# Harmonin PDZ Domain and a Nanobody: A Study in Substitutions

The target is the PDZ domain of harmonin, from *Bos taurus*.

Target sequence: DVRLLRVKKEGALDLALEGGVDSPIGKVVVSAVYEGGAAERHGGIVKGDEIMAINGKIVTDYTLAEAEAALQKAWNQGDWIDLVV

Starting nanobody sequence: QVQLQESGGGLVQPGGSLRLSCIASGRTSSIAMGGWFRQVPGKERTFVSGIILDSNSTYYVNSVKGRFTISRDRAKNTVYLQMNSLKPEDTAVYYCAAGIDGDRKTYWGQGTQVTVSS

Backbone model:
Amino acid sequence: DVRLLRVKKEGALDLALEGGVDSPIGKVVVSAVYEGGAAERHGGIVKGDEIMAINGKIVTDYTLAEAEAALQKAWNQGDWIDLVV
Amino acid sequence: QVQLQESGGGLVQPGGSLRLSCIASGRTSSIAMGGWFRQVPGKERTFVSGIILDSNSTYYVNSVKGRFTISRDRAKNTVYLQMNSLKPEDTAVYYCAAGIDGDRKTYWGQGTQVTVSS
């Protein structure tokens, strides 16, 4: 089930990723949505979701490290983060 | 809350072009993201292209990059997908989608059929 989500910046994002293009999973997926964080408060993202784009950048061919860097960069910009999952 | 209506689909020969439109109505001021997805029968809906409306940032999956262009007309609350150099592999039902600021829900149109065949 694909979604277009805007997550408002309220404290920490608290969204963990796993996988990556070089992993057995082969895609970037959410490994956890931590309690009390902005991702949990939004409510539209859950463990197991594939992340396809972050702030308009396609991440489907990213390593985990590249995806984590993109997420942190996006979170450090502006008042929100835009995801395609 | 938000209603989406696609148009512009049809039958076209390989190498041809189509322009899809997605008109939004209702609480359109809250729309933060627009996008196009497509679905071939028997397969999952897949992402094609997206636009972040406040920055006009556009992005595309590799299979359509260079051939498809997403854009929007702010005054008409319309998002477009210009599809050039169409291939039989582009045959699908195309859906527009909207992501809403502050809402976990994604809004969808009804879909418009695009068929590329000789």
């Amino acid at each position: 089930d694909v979604r277009l989500l805007r997550v408002k910046k309220e404290g920490a994002l608290d969204l963990a990723l796993e996988g990556g293009v070089d992993s057995p999973i082969g895609k970037v997926v959410v490994s956890a949505v931590y309690e009390g964080g902005a991702a949990e408060r939004h409510g539209g993202i859950v463990k197991g979701d594939e992340i396809m784009a972050i702030n308009g950048k396609i991440v489907t061919d990213y390593t985990l490290a590249e995806a984590e860097a993109a997420l942190q960069k996006a979170w450090n910009q502006g008042d929100w983060i835009d995801l395609v999952v | 809350q938000v209603q989406l209506q696609e148009s512009g689909g049809g039958l076209v020969q390989p190498g041809g072009s189509l322009r899809l439109s997605c008109i939004a109505s209702g609480r359109t001021s809250s729309i933060a993201m627009g996008g196009w997805f497509r679905q071939v029968p028997g397969k999952e809906r897949t992402f094609v292209s997206g636009i972040i409306l406040d920055s006009n940032s556009t992005y595309y999956v590799n299979s359509v990059k260079g051939r498809f262009t997403i854009s929007r007309d702010r005054a008409k609350n319309t998002v477009y997908l210009q599809m050039n150099s169409l291939k039989p592999e582009d045959t699908a039902v195309y859906y527009c989608a909207a992501g809403i600021d502050g809402d976990r829900k994604t809004y969808w149109g009804q879909g418009t059929q695009v068929t590329v065949s000789s």

The structures and the binding outcomes below were all computed by structure prediction; none was measured.

## 1. M33L, G34S, Y59F

Three substitutions were made together in the binder. In CDR1, M33 lay against the target's L4, L5 and D82, while its neighbor G34 only grazed L4. In CDR2, Y59 sat among the target's A53, G56, I58 and V84.

The predicted affinity flag for the combined variant read up, a plain gain, and all three substitutions were carried forward. L33 kept L4 and D82 but lost L5, F59 held all four of its partners, and framework residue R45 gained contact with V2. These small shifts do not clearly explain the gain.

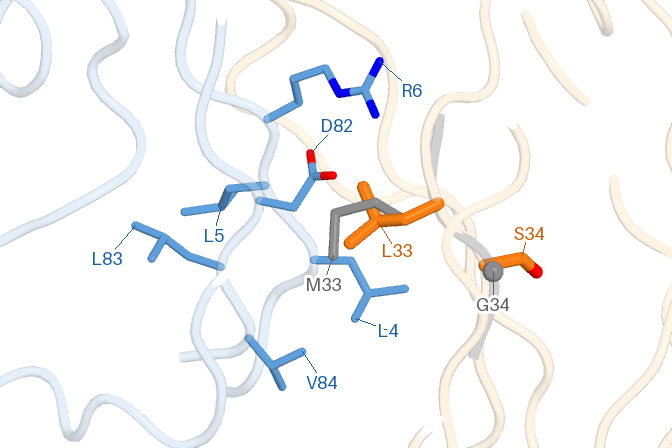
Binder substitutions M33L and G34S near target residues L4, L5, R6 and D82, with the old side chains in gray, the new ones in orange and the target in blue. Here and below, any dashes link polar atoms that lie close in one sampled model; the description keeps to bonds found in a majority of the models.

## 2. S34A, I52T, F59Y

S34 touched the target's L4 lightly. I52, in CDR2, rested on N55, and F59 filled the patch formed by A53, G56, I58 and V84.

For the binder in complex with the target, this variant was predicted to be a strongly affinity-reducing change, so the working design stood. T52 lost N55 and made only slight contact with R6 and D82, while Y59 kept A53 and G56 but lost I58 and V84. Threonine's smaller nonpolar surface may have contributed, though the three substitutions cannot be separated.

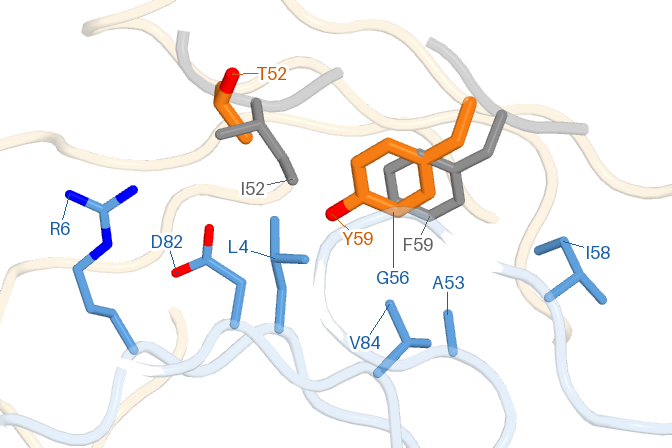
Binder substitutions F59Y and I52T near target residues A53, G56, I58 and V84.

## 3. G35L, R104H

G35, in CDR1, had slight contact with the target's L4. R104, in CDR3, lay against H42 and G43.

Consider G35L with R104H, a pair predicted to worsen binding greatly; neither was kept. The model could not place this variant reliably, so its new contacts cannot be described. One plausible reason is that histidine is shorter than arginine and less able to reach H42 and G43, but the added bulk at position 35 may matter as much.

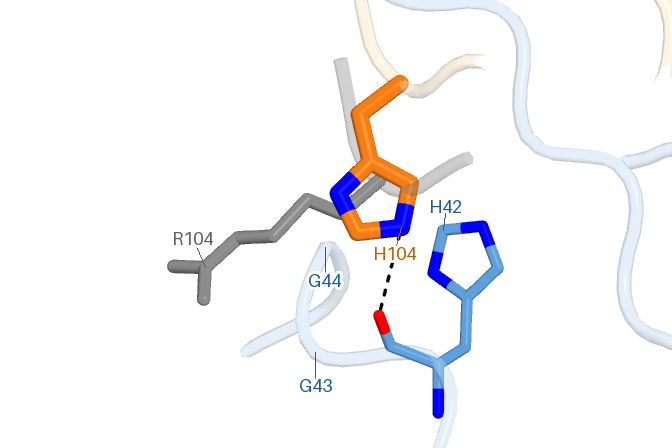
Binder substitution R104H near target residues H42, G43 and G44.

## 4. T58S, F59L, I100L

T58 brushed the target's G56, and F59 covered A53, G56, I58 and V84. I100, in CDR3, made minor contact with R6.

The predicted affinity flag read down, and by a wide margin, so the working design was unchanged. L59 kept G56 and I58 but lost A53 and V84, and neither S58 nor L100 held a steady contact. Leucine has no aromatic ring with which to cover this patch, which probably hurt, although the other two substitutions share the result.

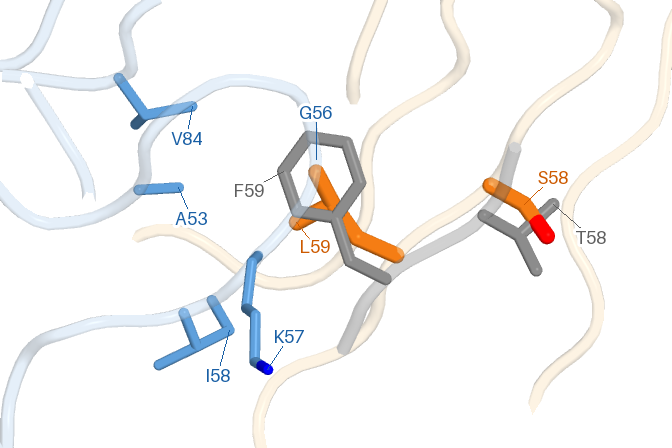
Binder substitutions F59L and T58S near target residues A53, G56, I58 and V84.

## 5. D54M, F59Y

D54, in CDR2, formed a salt bridge with the target's R6. F59 occupied its usual patch of A53, G56, I58 and V84.

For the binder in complex with the target, the double variant was predicted to be an affinity-reducing change, and it was set aside. M54 turned up against W80 instead, while Y59 kept all four of its partners. The likeliest reason is charge: methionine is neutral and cannot pair with R6.

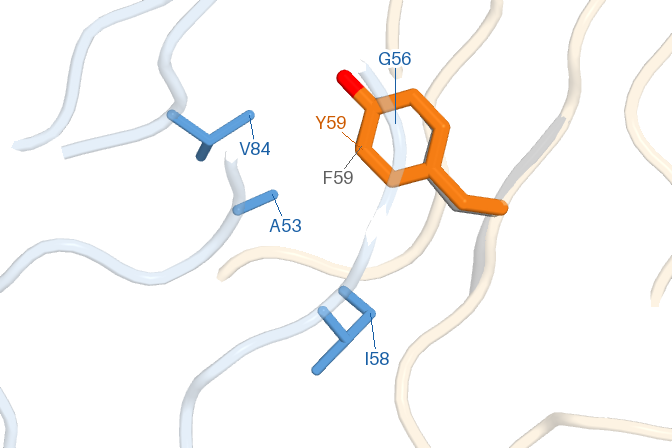
Binder substitution F59Y near target residues A53, G56, I58 and V84.

## 6. F59Y, D101E, D103G

F59 again covered A53, G56, I58 and V84. In CDR3, D101 lay against the target's R6, and D103 made a hydrogen bond to H42 through its own backbone.

Consider this triple variant, which was predicted to worsen binding; the working design stayed as it was. Y59 kept its contacts and G103 kept the backbone hydrogen bond, but E101 met R6 and W80 only weakly. Glutamate carries the same charge as aspartate on a longer side chain, and that extra length may have fitted poorly.

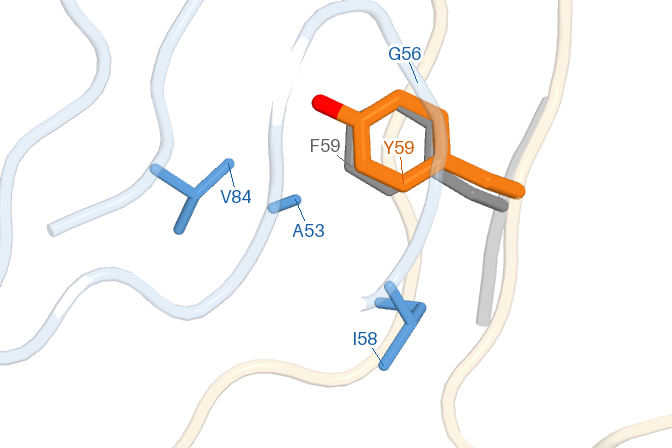
Binder substitution F59Y near target residues A53, G56, I58 and V84.

## 7. T58I, G99R, D101Q

T58 touched the target's G56 lightly, and G99, in CDR3, did the same with L4. D101 lay against R6.

The predicted affinity flag read down, with a large loss, and nothing was carried forward. No dependable arrangement emerged from the model. Charge offers a tentative reason: the variant added a positive side chain and removed a negative one close to the target's positively charged R6.

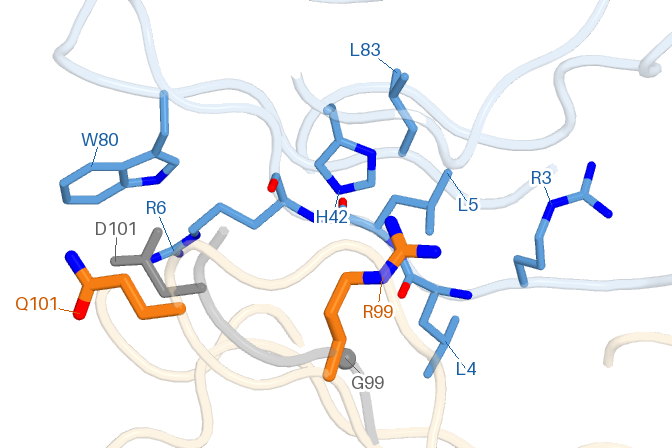
Binder substitutions G99R and D101Q, laid onto the earlier design's pose, near target residues L4, L5, R6 and W80.

## 8. F59L, T106V

F59 held its four-residue patch. T106, in CDR3, touched the target's R3 and L4, and its side chain hydrogen-bonded to the backbone of L4.

For the binder in complex with the target, this pair was predicted to be a severely affinity-reducing change, so the working design remained. The predicted placement was too uncertain to read contacts from. Valine's side chain cannot form a hydrogen bond, which may account for part of the loss; F59L may account for the rest.

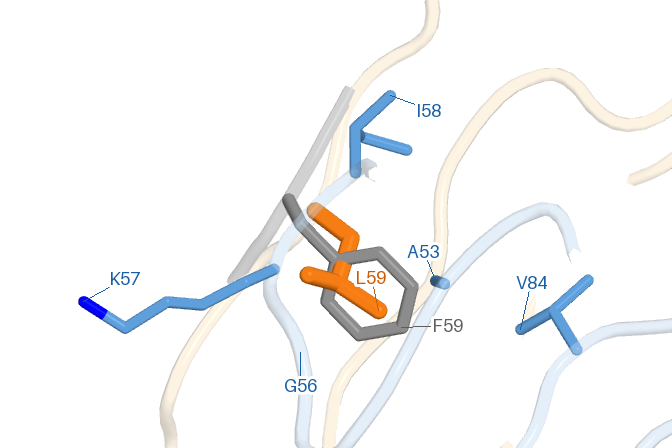
Binder substitution F59L, laid onto the earlier design's pose, near target residues A53, G56, I58 and V84.

## 9. L33D, I100L, D103K

L33 lay against the target's L4 and D82. I100 had a faint contact with R6, and D103 contributed its backbone hydrogen bond to H42.

Consider this triple variant, which was predicted to worsen binding greatly; it was not adopted. Its pose could not be trusted. A likely contributor is D33, which would put a negative charge beside nonpolar L4 and the target's own acid, D82.

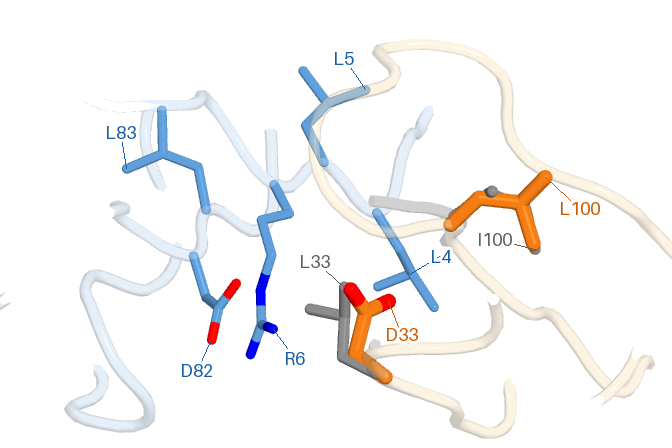
Binder substitutions L33D and I100L, laid onto the earlier design's pose, near target residues L4, L5, R6 and D82.

## 10. F59T, D103L

F59 covered A53, G56, I58 and V84 on the target, and D103 made its backbone hydrogen bond to H42.

The predicted affinity flag read down, again by a large step, and the working design was retained. The model settled on no reliable pose. Threonine is small and has no aromatic ring, so it would probably leave much of the patch uncovered, though D103L cannot be ruled out as a cause.

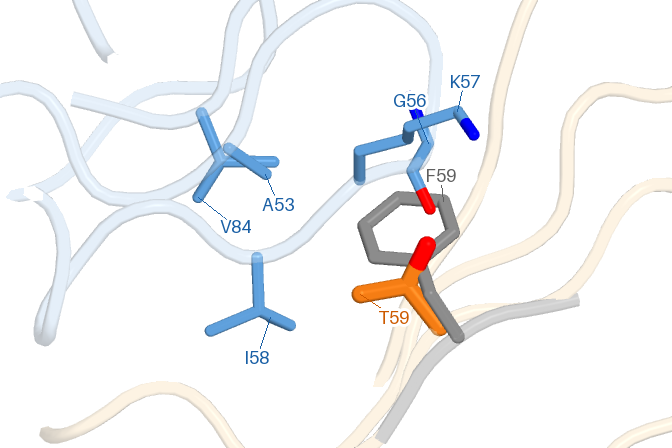
Binder substitution F59T, laid onto the earlier design's pose, near target residues A53, G56, I58 and V84.

## 11. S34A, F59Y, T106L

S34 had its light contact with the target's L4, and F59 its four partners. T106 touched R3 and L4 and hydrogen-bonded to the backbone of L4.

For the binder in complex with the target, the triple variant was predicted to be a strongly affinity-reducing change, and it was dropped. Its contacts could not be assigned with confidence. Leucine's side chain, like valine's, cannot form the hydrogen bond to L4, which is a reasonable but unproven explanation.

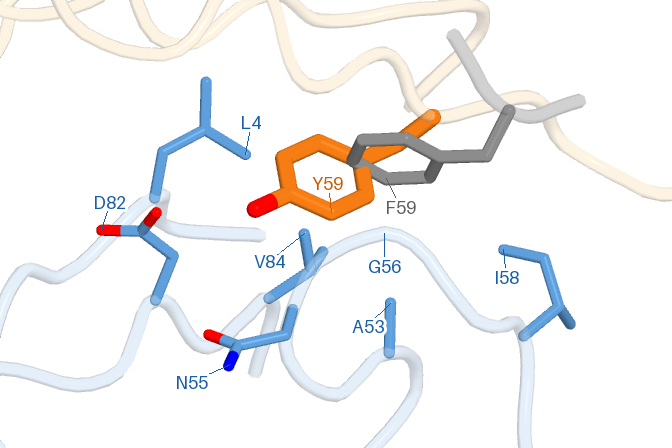
Binder substitution F59Y near target residues A53, G56, I58 and V84.

## 12. S57N, F59Y, G99L

S57, in CDR2, had no steady contact with the target. F59 covered A53, G56, I58 and V84, and G99 just reached L4.

Consider this triple variant, which was predicted to improve binding; all three substitutions entered the working design. L99 now lay against L4, L5 and R6, N57 lightly met N55 and G56, and Y59 kept its partners. D101 formed a salt bridge with R6, and R104 hydrogen-bonded to the backbone of H42. The nonpolar surface that leucine added beside L4 and L5 probably helped.

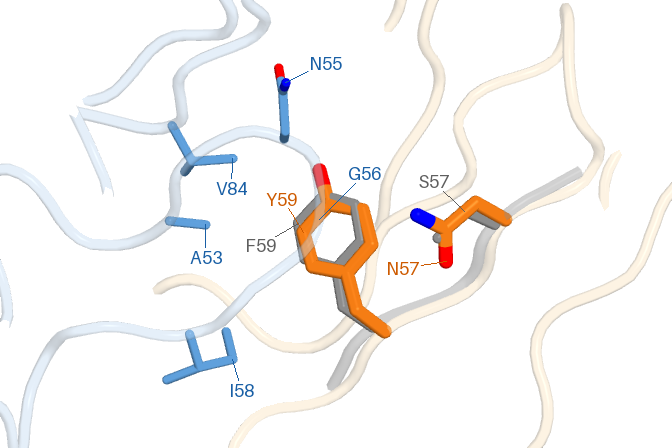
Binder substitutions F59Y and S57N near target residues A53, N55, G56, I58 and V84.

## 13. N57I, T106N

N57 made slight contact with the target's N55 and G56. T106 touched R3 and L4, with its side-chain hydrogen bond to the backbone of L4.

The predicted affinity flag read up, a plain gain, and both substitutions were carried forward. N106 reproduced every listed contact of T106, as a polar side chain able to hydrogen-bond might. I57 touched only G56, and weakly. R104 gained a hydrogen bond to the backbone of G43, while F37 lost V84 and W108 lost V2. The contacts do not show which change mattered.

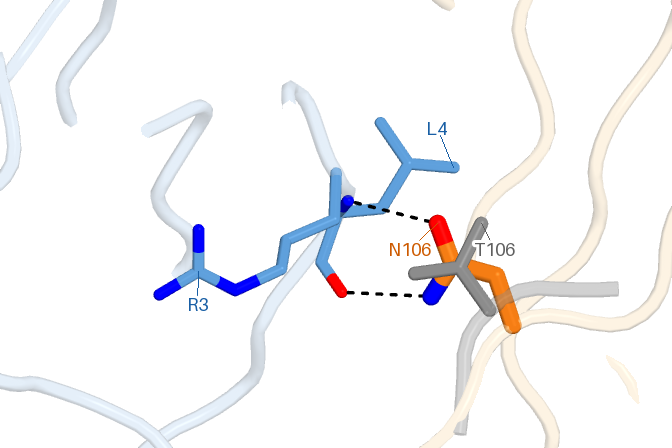
Binder substitution T106N near target residues R3 and L4.

## 14. S34A, A97D, R104F

S34 and A97 each touched the target's L4 lightly. R104 lay against H42 and G43 and hydrogen-bonded to the backbone of G43.

For the binder in complex with the target, this variant was predicted to be an affinity-reducing change, so the working design held. D97 gained a hydrogen bond to the backbone of L4, but F104 left H42 and G43 for R6 and K8, and D101 lost its salt bridge with R6. Phenylalanine lacks arginine's charge and hydrogen-bonding ability, which may explain the loss.

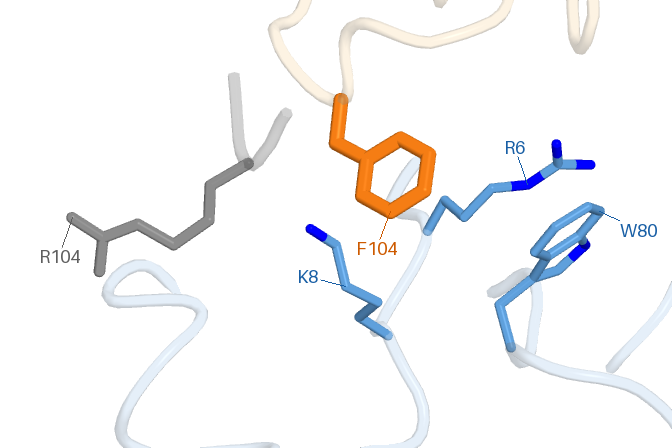
Binder substitution R104F, with the old binder laid onto the new pose, near target residues R6, K8 and W80.

## 15. I57T, D101E, N106V

I57 met the target's G56 weakly. D101 formed a salt bridge with R6, and N106 touched R3 and L4 while hydrogen-bonding to the backbone of L4.

Consider this triple variant, which was predicted to worsen binding greatly; none of it was kept. The model gave no trustworthy pose. The loss of a hydrogen-bonding side chain at position 106 is a likely factor, but the other two substitutions may also have contributed.

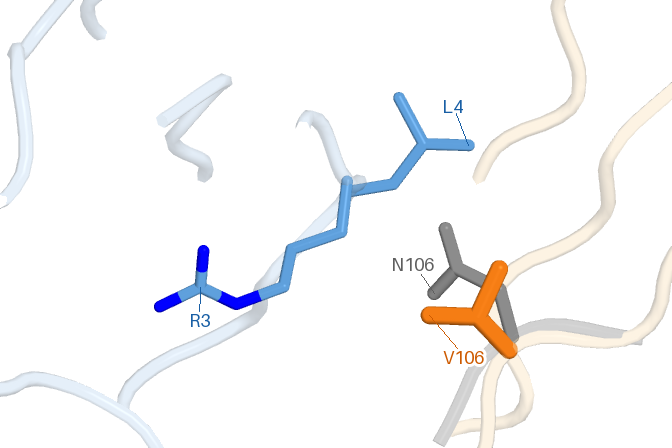
Binder substitution N106V, laid onto the earlier design's pose, near target residues R3 and L4.

## 16. L99G, N106T

L99 lay against the target's L4, L5 and R6. N106 touched R3 and L4 and hydrogen-bonded to the backbone of L4.

The predicted affinity flag read down, a plain loss, and the working design was left intact. G99 had only a trace of contact with L4. T106 kept its hydrogen bond and R3 but no longer lay against L4. Glycine has no side chain to cover the target's nonpolar surface, which probably cost binding.

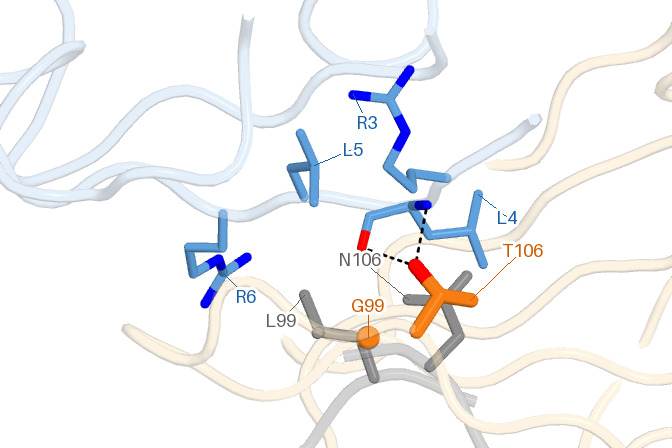
Binder substitutions N106T and L99G near target residues R3, L4, L5 and R6.

## The final design

The working design from round 13 was the overall best, and it was predicted to bind far better than the starting nanobody. It differs from the start by M33L, G34S, S57I, G99L and T106N; position 59 returned to tyrosine.

Final sequence: QVQLQESGGGLVQPGGSLRLSCIASGRTSSIALSGWFRQVPGKERTFVSGIILDSNITYYVNSVKGRFTISRDRAKNTVYLQMNSLKPEDTAVYYCAALIDGDRKNYWGQGTQVTVSS

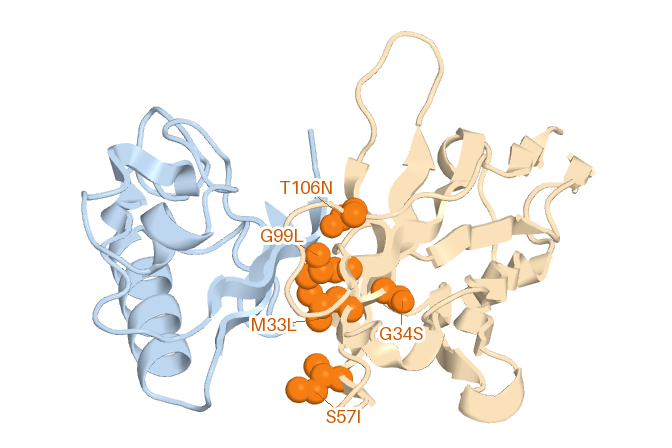
The whole final complex, with the target in pale blue, the binder in pale orange and the side chains that differ from the start as orange spheres.

## What this target wants from a binder

The predictions favor a nonpolar CDR3 side chain over the target's L4 and L5. Leucine at 99 served there, while glycine and arginine both appeared in losing variants. L33 adds nonpolar contact with L4 beside D82, a poor place for another acid.

Position 59 favors an aromatic residue against A53, G56, I58 and V84. Tyrosine and phenylalanine both appeared in improved designs; leucine and threonine appeared only in large losses, always with other substitutions.

Position 106 favors a polar side chain that can hydrogen-bond to the backbone of L4. Asparagine and threonine both did so, whereas valine and leucine came only with large losses.

The target's R6 favors a negative partner. Aspartate at 101 looks better than glutamate or glutamine, and replacing D54 with methionine also accompanied a loss. Near H42 and G43, arginine at 104 is favored over histidine or phenylalanine.

It seems wise to avoid bulk at 35 and to keep I52, T58 and I100, but each was changed only alongside other residues, so that advice is tentative.